The target was the antibiotic biosynthesis monooxygenase from Cytophagales.

Target sequence: MSLLLIANITAKPGCGPDLKPALLELVEAVRTEPACLLYELYESTESPDRFIMHERWPDQAGLDAHNQMPHMAAFQQKAGSLLDDVTLTKVEQ

Starting nanobody, numbered sequentially along the chain: QLQLVESGGGLVQAGGSMRLSCAASRNLEYEAMGWHRQAPGKQRELVAKIVVVLTIYADSVKGRFTISRDNTKNTVYLQMNSLKVEDTAVYYCAARDGRENREYWGQGTQVTVSS

Folding the sequences together gives this model.
């Protein structure tokens, strides 16, 4: 049973252009994880400050490992101050 | 039927520290949890939010407050350091389930910072 995650990511006003490179670096790092089935970044055509991360993981253990990866902490340290909101929708498939 | 219970508020002198706790009646690891505050005569405002491992802070508290979570206890904490009189407010724990688009709120806990 795989897990689908949708992360709605909103940068602080005007910070989307700075956040995007950090998100792209995160995508590259996450795609090296053995458990990563899908990790794709989308940006809104209506706002340069809004993004979606579309993710798939094989099971909870794979997702738990992802959350513990050093590149997740590195992203928070580098870019966390650029974030205004993040919400997750997790669906089991 | 989610319940959120805050604790840890009270009176503290400016420059001091205080830790708030919010116990949830179920695991909320993948839901947004956080703290809001409302000072007398003001609108409720976000203080800090945690979503799994990501944290977001209001500019006014960044560097002084730290949000954290203990998933084994279904509890979210707000460590408040270098407190200022302006931090005086009722602090509310909140959670939002992304699938239900429904917000849950605690009863609030008073934090009073004296000069």
């Amino acid at each position: 049973m795989s897990l689908l995650l949708i992360a709605n990511i909103t940068a602080k006003p005007g910070c989307g252009p700075d956040l995007k490179p950090a998100l792209l670096e995160l995508v590259e790092a996450v795609r090296t994880e053995p458990a990563c089935l899908l990790y794709e970044l989308y940006e809104s055509t209506e706002s340069p400050d809004r993004f979606i991360m579309h993710e798939r993981w094989p099971d909870q253990a794979g997702l738990d490992a992802h959350n513990q990866m050093p590149h997740m902490a590195a992203f928070q340290q580098k870019a966390g101050s650029l974030l205004d909101d993040v919400t997750l929708t997790k669906v089991e498939q | 039927q989610l319940q959120l219970v805050e604790s840890g508020g009270g009176l503290v002198q400016a420059g001091g520290s205080m830790r708030l706790s919010c116990a949830a009646s179920r695991n909320l690891e993948y839901e947004a949890m956080g703290w809001h505050r409302q000072a007398p005569g003001k609108q409720r405002e976000l203080v800090a939010k945690i979503v799994v491992v990501l944290t977001i802070y209001a500019d006014s508290v960044k560097g002084r407050f730290t949000i954290s979570r203990d998933n084994t206890k279904n509890t979210v904490y707000l460590q408040m350091n270098s407190l200022k009189v302006e931090d005086t407010a009722v602090y509310y724990c909140a959670a939002r389930d992304g699938r239900e688009n429904r917000e849950y709120w605690g009863q609030g806990t008073q934090v009073t910072v004296s000069s």

All structures and effects on binding described here were computed by structure prediction, not measured in a laboratory.

## Mutant 1

The Y30D+K49V+R96Q+G98I mutant was predicted to bind far worse than the starting design. It could not be placed reliably on the target, so its contacts were unknown. The edits removed both salt bridges to target Asp85, from binder Lys49 (CDR2) and Arg96 (CDR3), which may have contributed.

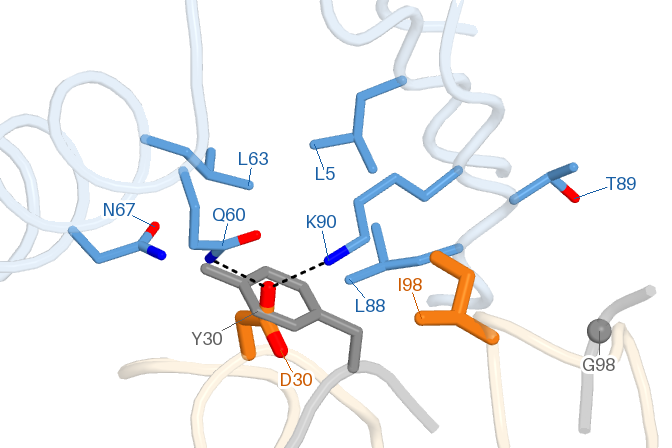
Y30D and G98I with target residues including Gln60, Asn67 and Lys90; old side chains are gray, new ones orange and target residues blue. Here and below, any dashes link polar atoms that lie close in one sampled model; the text goes by what most predictions agree on, which may be fewer bonds.

## Mutant 2

In the model, Y30S+G98A improved binding, and this mutant became the working design. In CDR1, Ser30 gave up the tyrosine's contacts with target Gln60, Leu63, Asn67 and Lys90. In CDR3, Ala98 packed against target Leu88 and Thr89, which glycine had only grazed, and formed a backbone-to-backbone hydrogen bond with target Lys90. Closer pairing with this strand may have outweighed the losses.

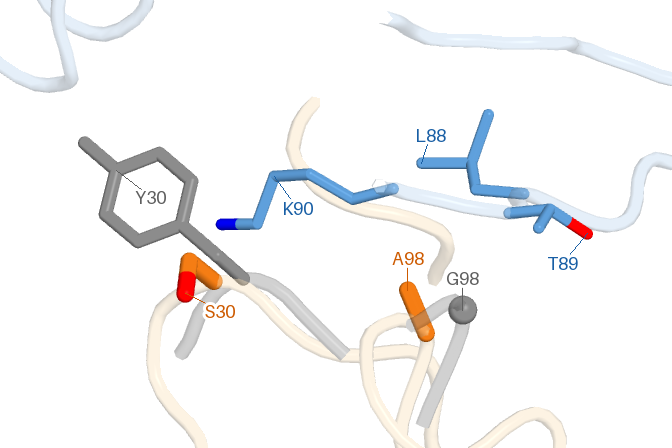
Y30S+G98A with target Leu88, Thr89 and Lys90, the old binder overlaid on the new pose.

## Mutant 3

V51L+R99N came next, and predicted affinity fell sharply. Binder Leu51 contacted target Val86 and Leu88 as valine had, but binder Val53 lost target Asn67. Binder Asn99 only brushed target Lys90, against which arginine had packed. The larger leucine may have displaced CDR2.

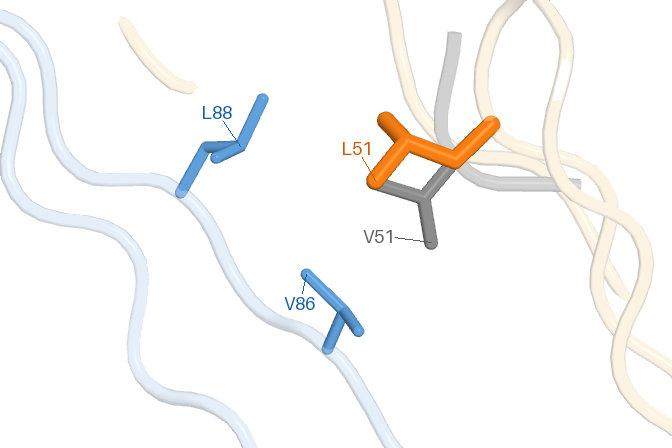
V51L with target Val86 and Leu88.

## Mutant 4

K49D+L54Y was compared with the working design, and its predicted binding was far worse. No reliable complex emerged. Aspartate replaced the lysine paired with target Asp85, plausibly turning attraction into repulsion, while tyrosine may have been too bulky for the leucine's place against target Phe75, Gln76 and Val86.

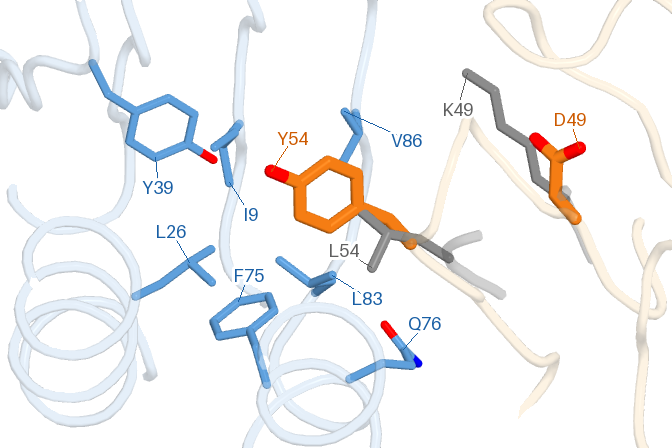
K49D+L54Y with target residues including Phe75, Gln76, Leu83 and Val86.

## Mutant 5

The V53K+L54V+I56D+A98Y mutant was severely impaired in predicted binding, and its position on the target was uncertain. Binder Val53 had rested on target Asn67 and Met72, and binder Ile56 along target Leu83 to Val86. Burying charges at these sites would probably be costly, although no edit was isolated.

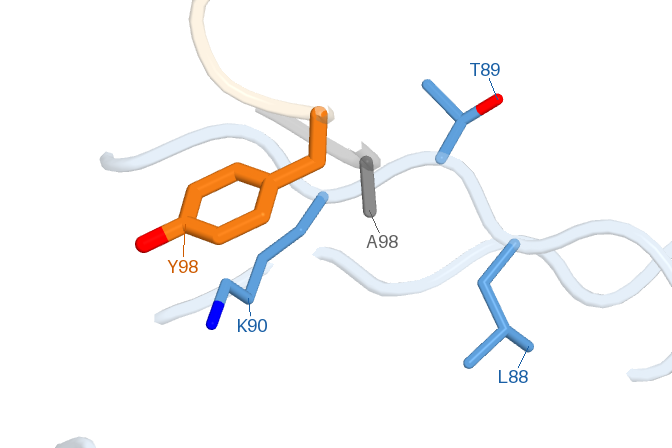
A98Y with target Leu88, Thr89 and Lys90, the mutant overlaid on the earlier pose.

## Mutant 6

In the model, L54F left the nanobody worse at binding. The CDR2 phenylalanine kept the leucine's contacts with target Phe75 and Gln76 but traded Val86 on the target strand for Met72 on the helix. Binder Val53 also lost target Asn67, suggesting that the ring fitted poorly between helix and strand.

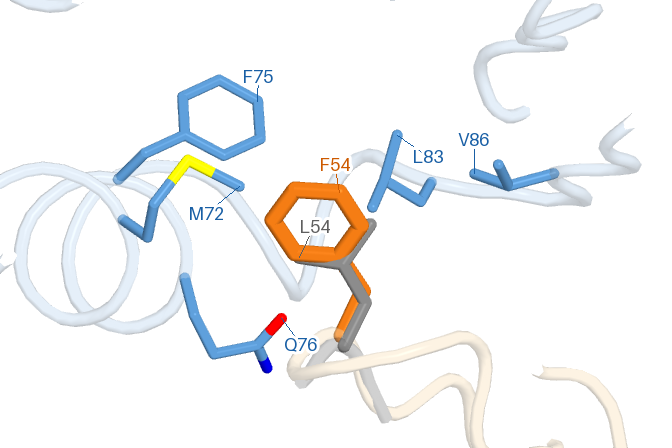
L54F with target Met72, Phe75, Gln76, Leu83 and Val86.

## Mutant 7

With E31D+T55I+D97S+N101Q, predicted affinity improved, and all four edits were carried forward. Binder Ile55 lost the threonine's side-chain hydrogen bond to target Gln76 but kept the backbone one. In CDR3, the longer Gln101 packed against target Thr89, which asparagine had scarcely reached, a possible source of the gain. Binder positions 31 and 97 made no stable contact before or after.

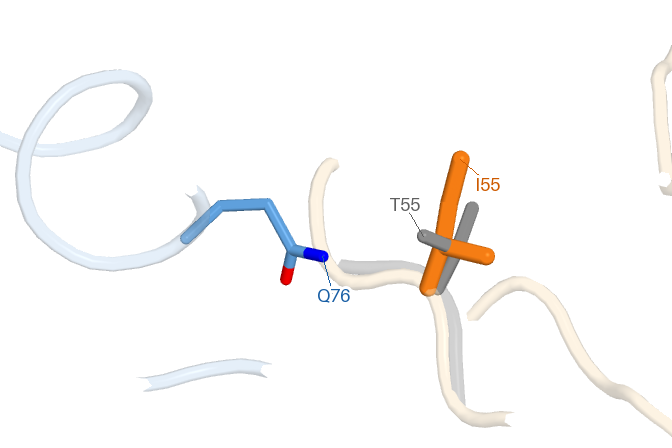
T55I with target Gln76.

## Mutant 8

Set against the working design, L28G was predicted to bind better and was retained. Neither residue at this CDR1 position held a contact with the target, and binder Arg99 lost a salt bridge to target Glu92. The contacts did not explain the gain.

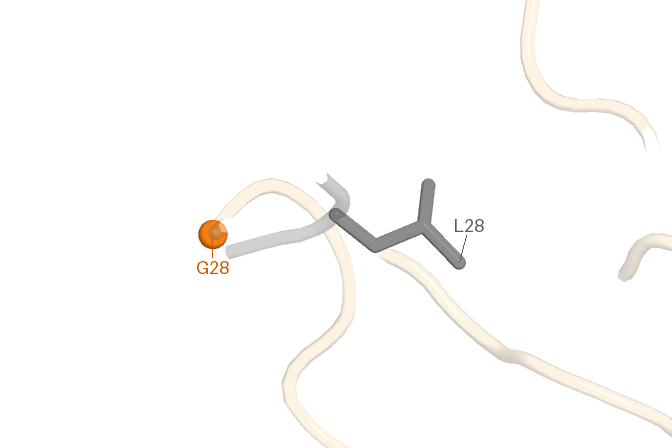
L28G, the old binder overlaid on the new pose, with no target residue near enough to draw.

## Mutant 9

The I55T reversion was essentially unchanged in predicted binding, so the working design kept Ile55. Both residues hydrogen-bonded to target Gln76 through their backbone. This suggested that the gain in mutant 7 came from its other edits.

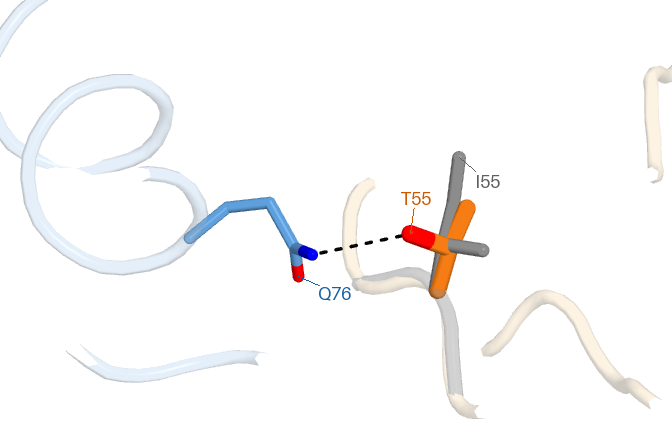
I55T with target Gln76.

## Mutant 10

As modelled, V51I+V52W+I55P+R96K left binding far weaker. Binder Arg96 had packed against target Thr87 and hydrogen-bonded to Thr89 and the Leu88 backbone; lysine kept none of this. Binder Pro55, which has no amide hydrogen, lost the backbone bond to target Gln76. New contacts, including binder Trp52 against target Gln60, apparently did not compensate.

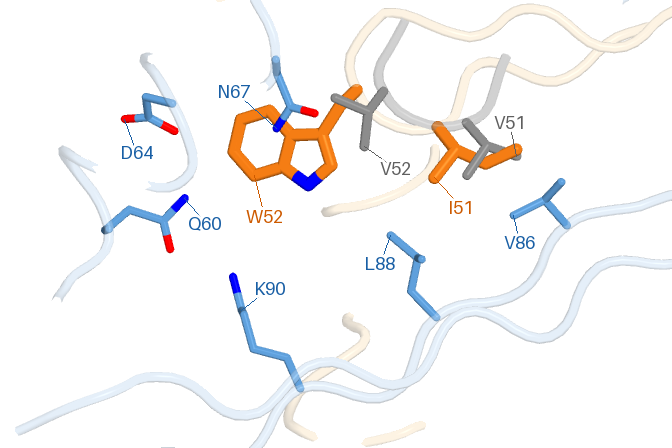
V52W and V51I with target residues including Gln60, Asn67, Val86 and Leu88.

## Mutant 11

R99Q followed; predicted affinity was roughly maintained, and the edit was not adopted. The CDR3 glutamine settled against target Lys90, whereas arginine had only skimmed Lys90 and Glu92. The added packing seemed to count for little.

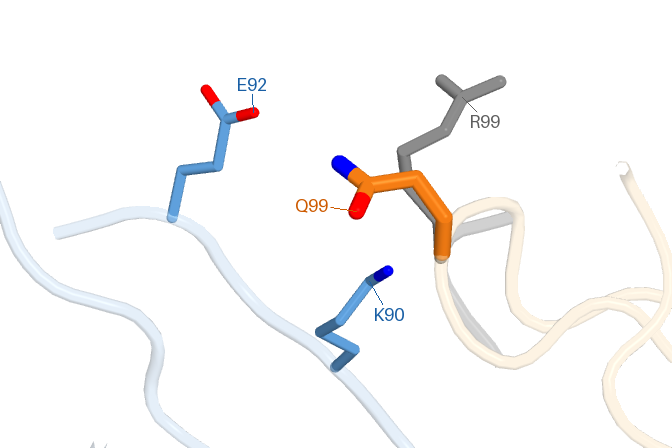
R99Q with target Lys90 and Glu92.

## Mutant 12

L54M+I55V+I56P+Q101G was weighed against the working design, and its computed binding was much worse. Binder Pro56 lost the isoleucine's contacts with target Asp84 and Val86, and binder Gly101 lost target Thr89. Binder Met54 and Val55 preserved the earlier contacts, so the proline and glycine were the likelier causes.

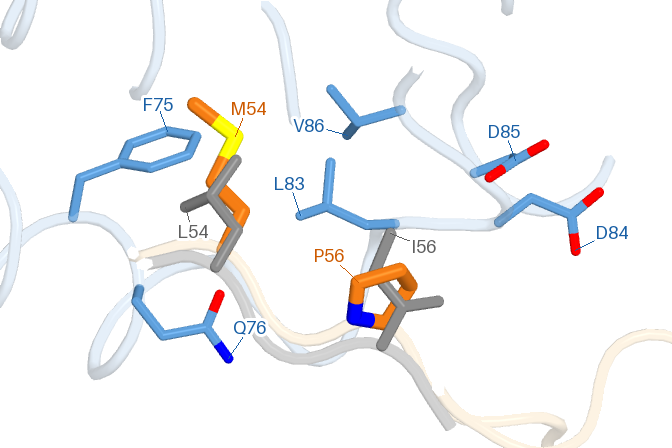
L54M and I56P with target Phe75, Gln76 and Leu83 to Val86.

## Mutant 13

The L54Q+I56R+Y57L+R99T mutant was greatly impaired in predicted binding. Binder Arg56 formed salt bridges with target Asp84 and Asp85, but neither it nor binder Gln54 retained contact with target Val86. Binder Leu57 also lost the backbone hydrogen bond to target Lys12. The new charge pairs appeared to be a poor substitute for nonpolar packing.

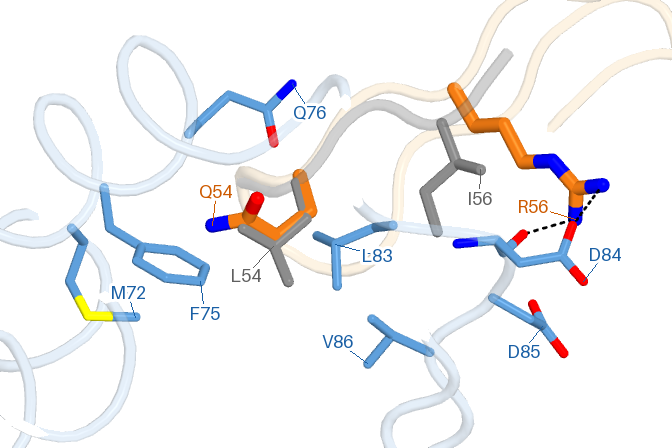
I56R and L54Q with target residues including Phe75, Asp84, Asp85 and Val86.

## Mutant 14

In the model, V51I+I56T+R96K+R99L made the nanobody much worse at binding. Binder Lys96 again lost the arginine's hold on the target strand. In CDR2, Ile51 no longer touched target Leu88, and the smaller Thr56 lost target Asp85 and Val86. Any of these losses could have contributed.

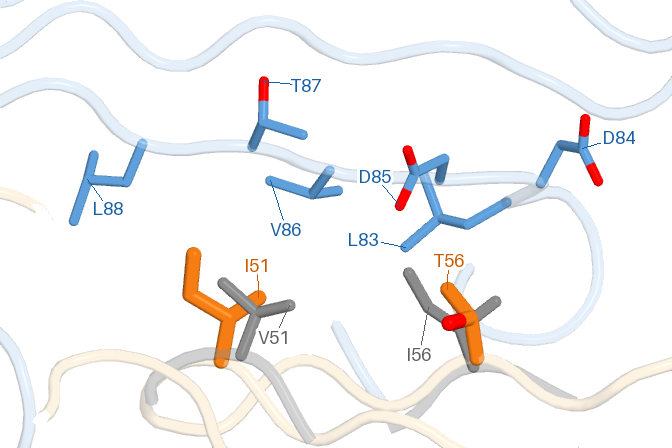
I56T and V51I with target Leu83 to Leu88.

## Mutant 15

With R96I alone, predicted affinity dropped steeply. Isoleucine kept none of the arginine's contacts with target Thr87, Leu88 and Thr89, and a new salt bridge from binder Asp31 to target Lys90 did not offset this. Since lysine had also disengaged, the site appeared to need arginine's reach and hydrogen-bonding guanidinium group, beyond positive charge alone.

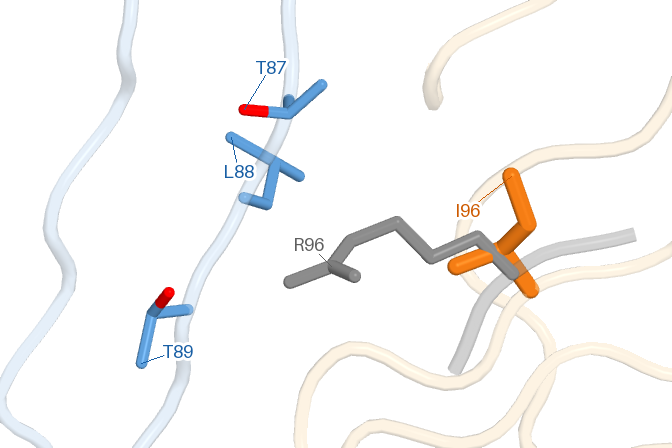
R96I with target Thr87, Leu88 and Thr89.

## Mutant 16

R99I was compared with the working design; its predicted binding was about equivalent, and it was not retained. Isoleucine packed against target Lys90 and Glu92, where arginine had made only glancing contact. As with glutamine, closer contact brought no clear benefit.

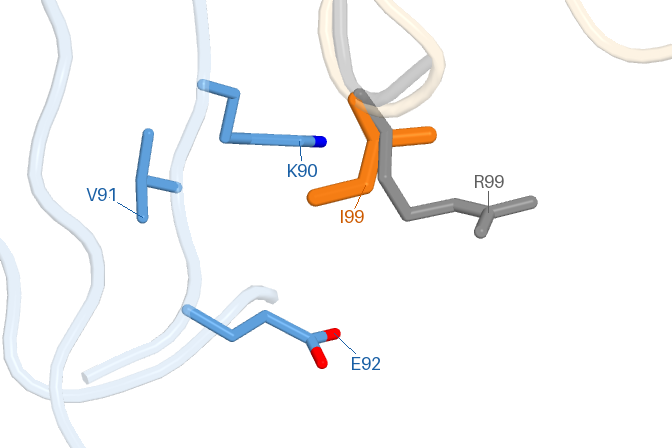
R99I with target Lys90, Val91 and Glu92.

## Mutant 17

The I56Y+R99D mutant was impaired in predicted binding. Binder Tyr56 kept the isoleucine's packing and added hydrogen bonds to target Asp85 and the Val86 backbone, while binder Asp99 gained a salt bridge to target Lys90. Binder Lys49, however, lost its own bond to that backbone. Tyrosine may have displaced it, but the contacts did not fully explain the decline.

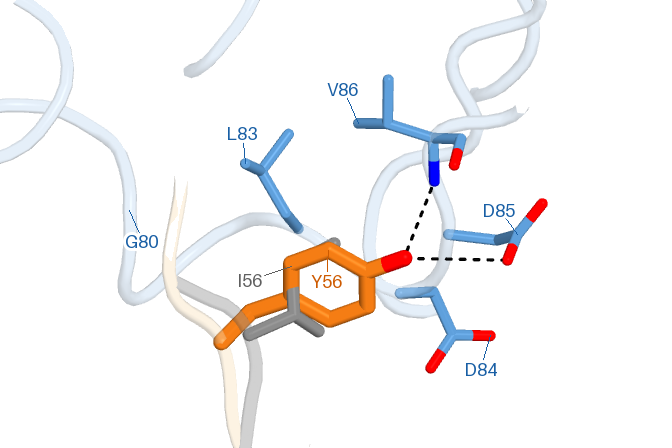
I56Y with target Gly80 and Leu83 to Val86.

## Final design and target preferences

The best design was mutant 8, which carried L28G+Y30S+E31D+T55I+D97S+G98A+N101Q. It was predicted to bind far better than the starting nanobody, through a confidently modelled interface.

Final sequence: QLQLVESGGGLVQAGGSMRLSCAASRNGESDAMGWHRQAPGKQRELVAKIVVVLIIYADSVKGRFTISRDNTKNTVYLQMNSLKVEDTAVYYCAARSAREQREYWGQGTQVTVSS

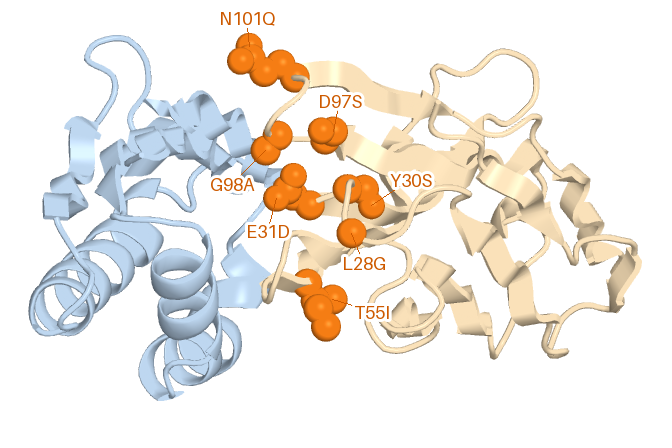
The final complex, with the target pale blue, the binder pale orange and the side chains changed from the start as orange spheres.

The predictions favored a CDR2 with moderately sized aliphatic side chains spanning the target's helical and strand surfaces. Binder Val51 lay against target Val86 and Leu88, binder Val52 and Val53 against target Asn67, binder Leu54 between target Phe75 and Val86, and binder Ile56 along target Leu83 to Val86. Polar contacts accompanied this patch: binder Lys49 paired with target Asp85, while binder Asp59 and the Tyr57 backbone held target Lys12.

In CDR3, the clearest preference was for Arg96, bonded to the target strand at Leu88 and Thr89. Binder Ala98 and Gln101 packed against the same strand, although neither was tested alone. The binder tolerated threonine or isoleucine at position 55 and arginine, glutamine or isoleucine at 99, and the final interface needed no stable CDR1 contact.

The predictions argued most directly against replacing binder Arg96 or putting phenylalanine at position 54. On the weaker evidence of combined edits, they also disfavored removing binder Lys49, enlarging Val51, replacing Ile56, and introducing proline or charge into the nonpolar stretch of CDR2, even where new salt bridges formed.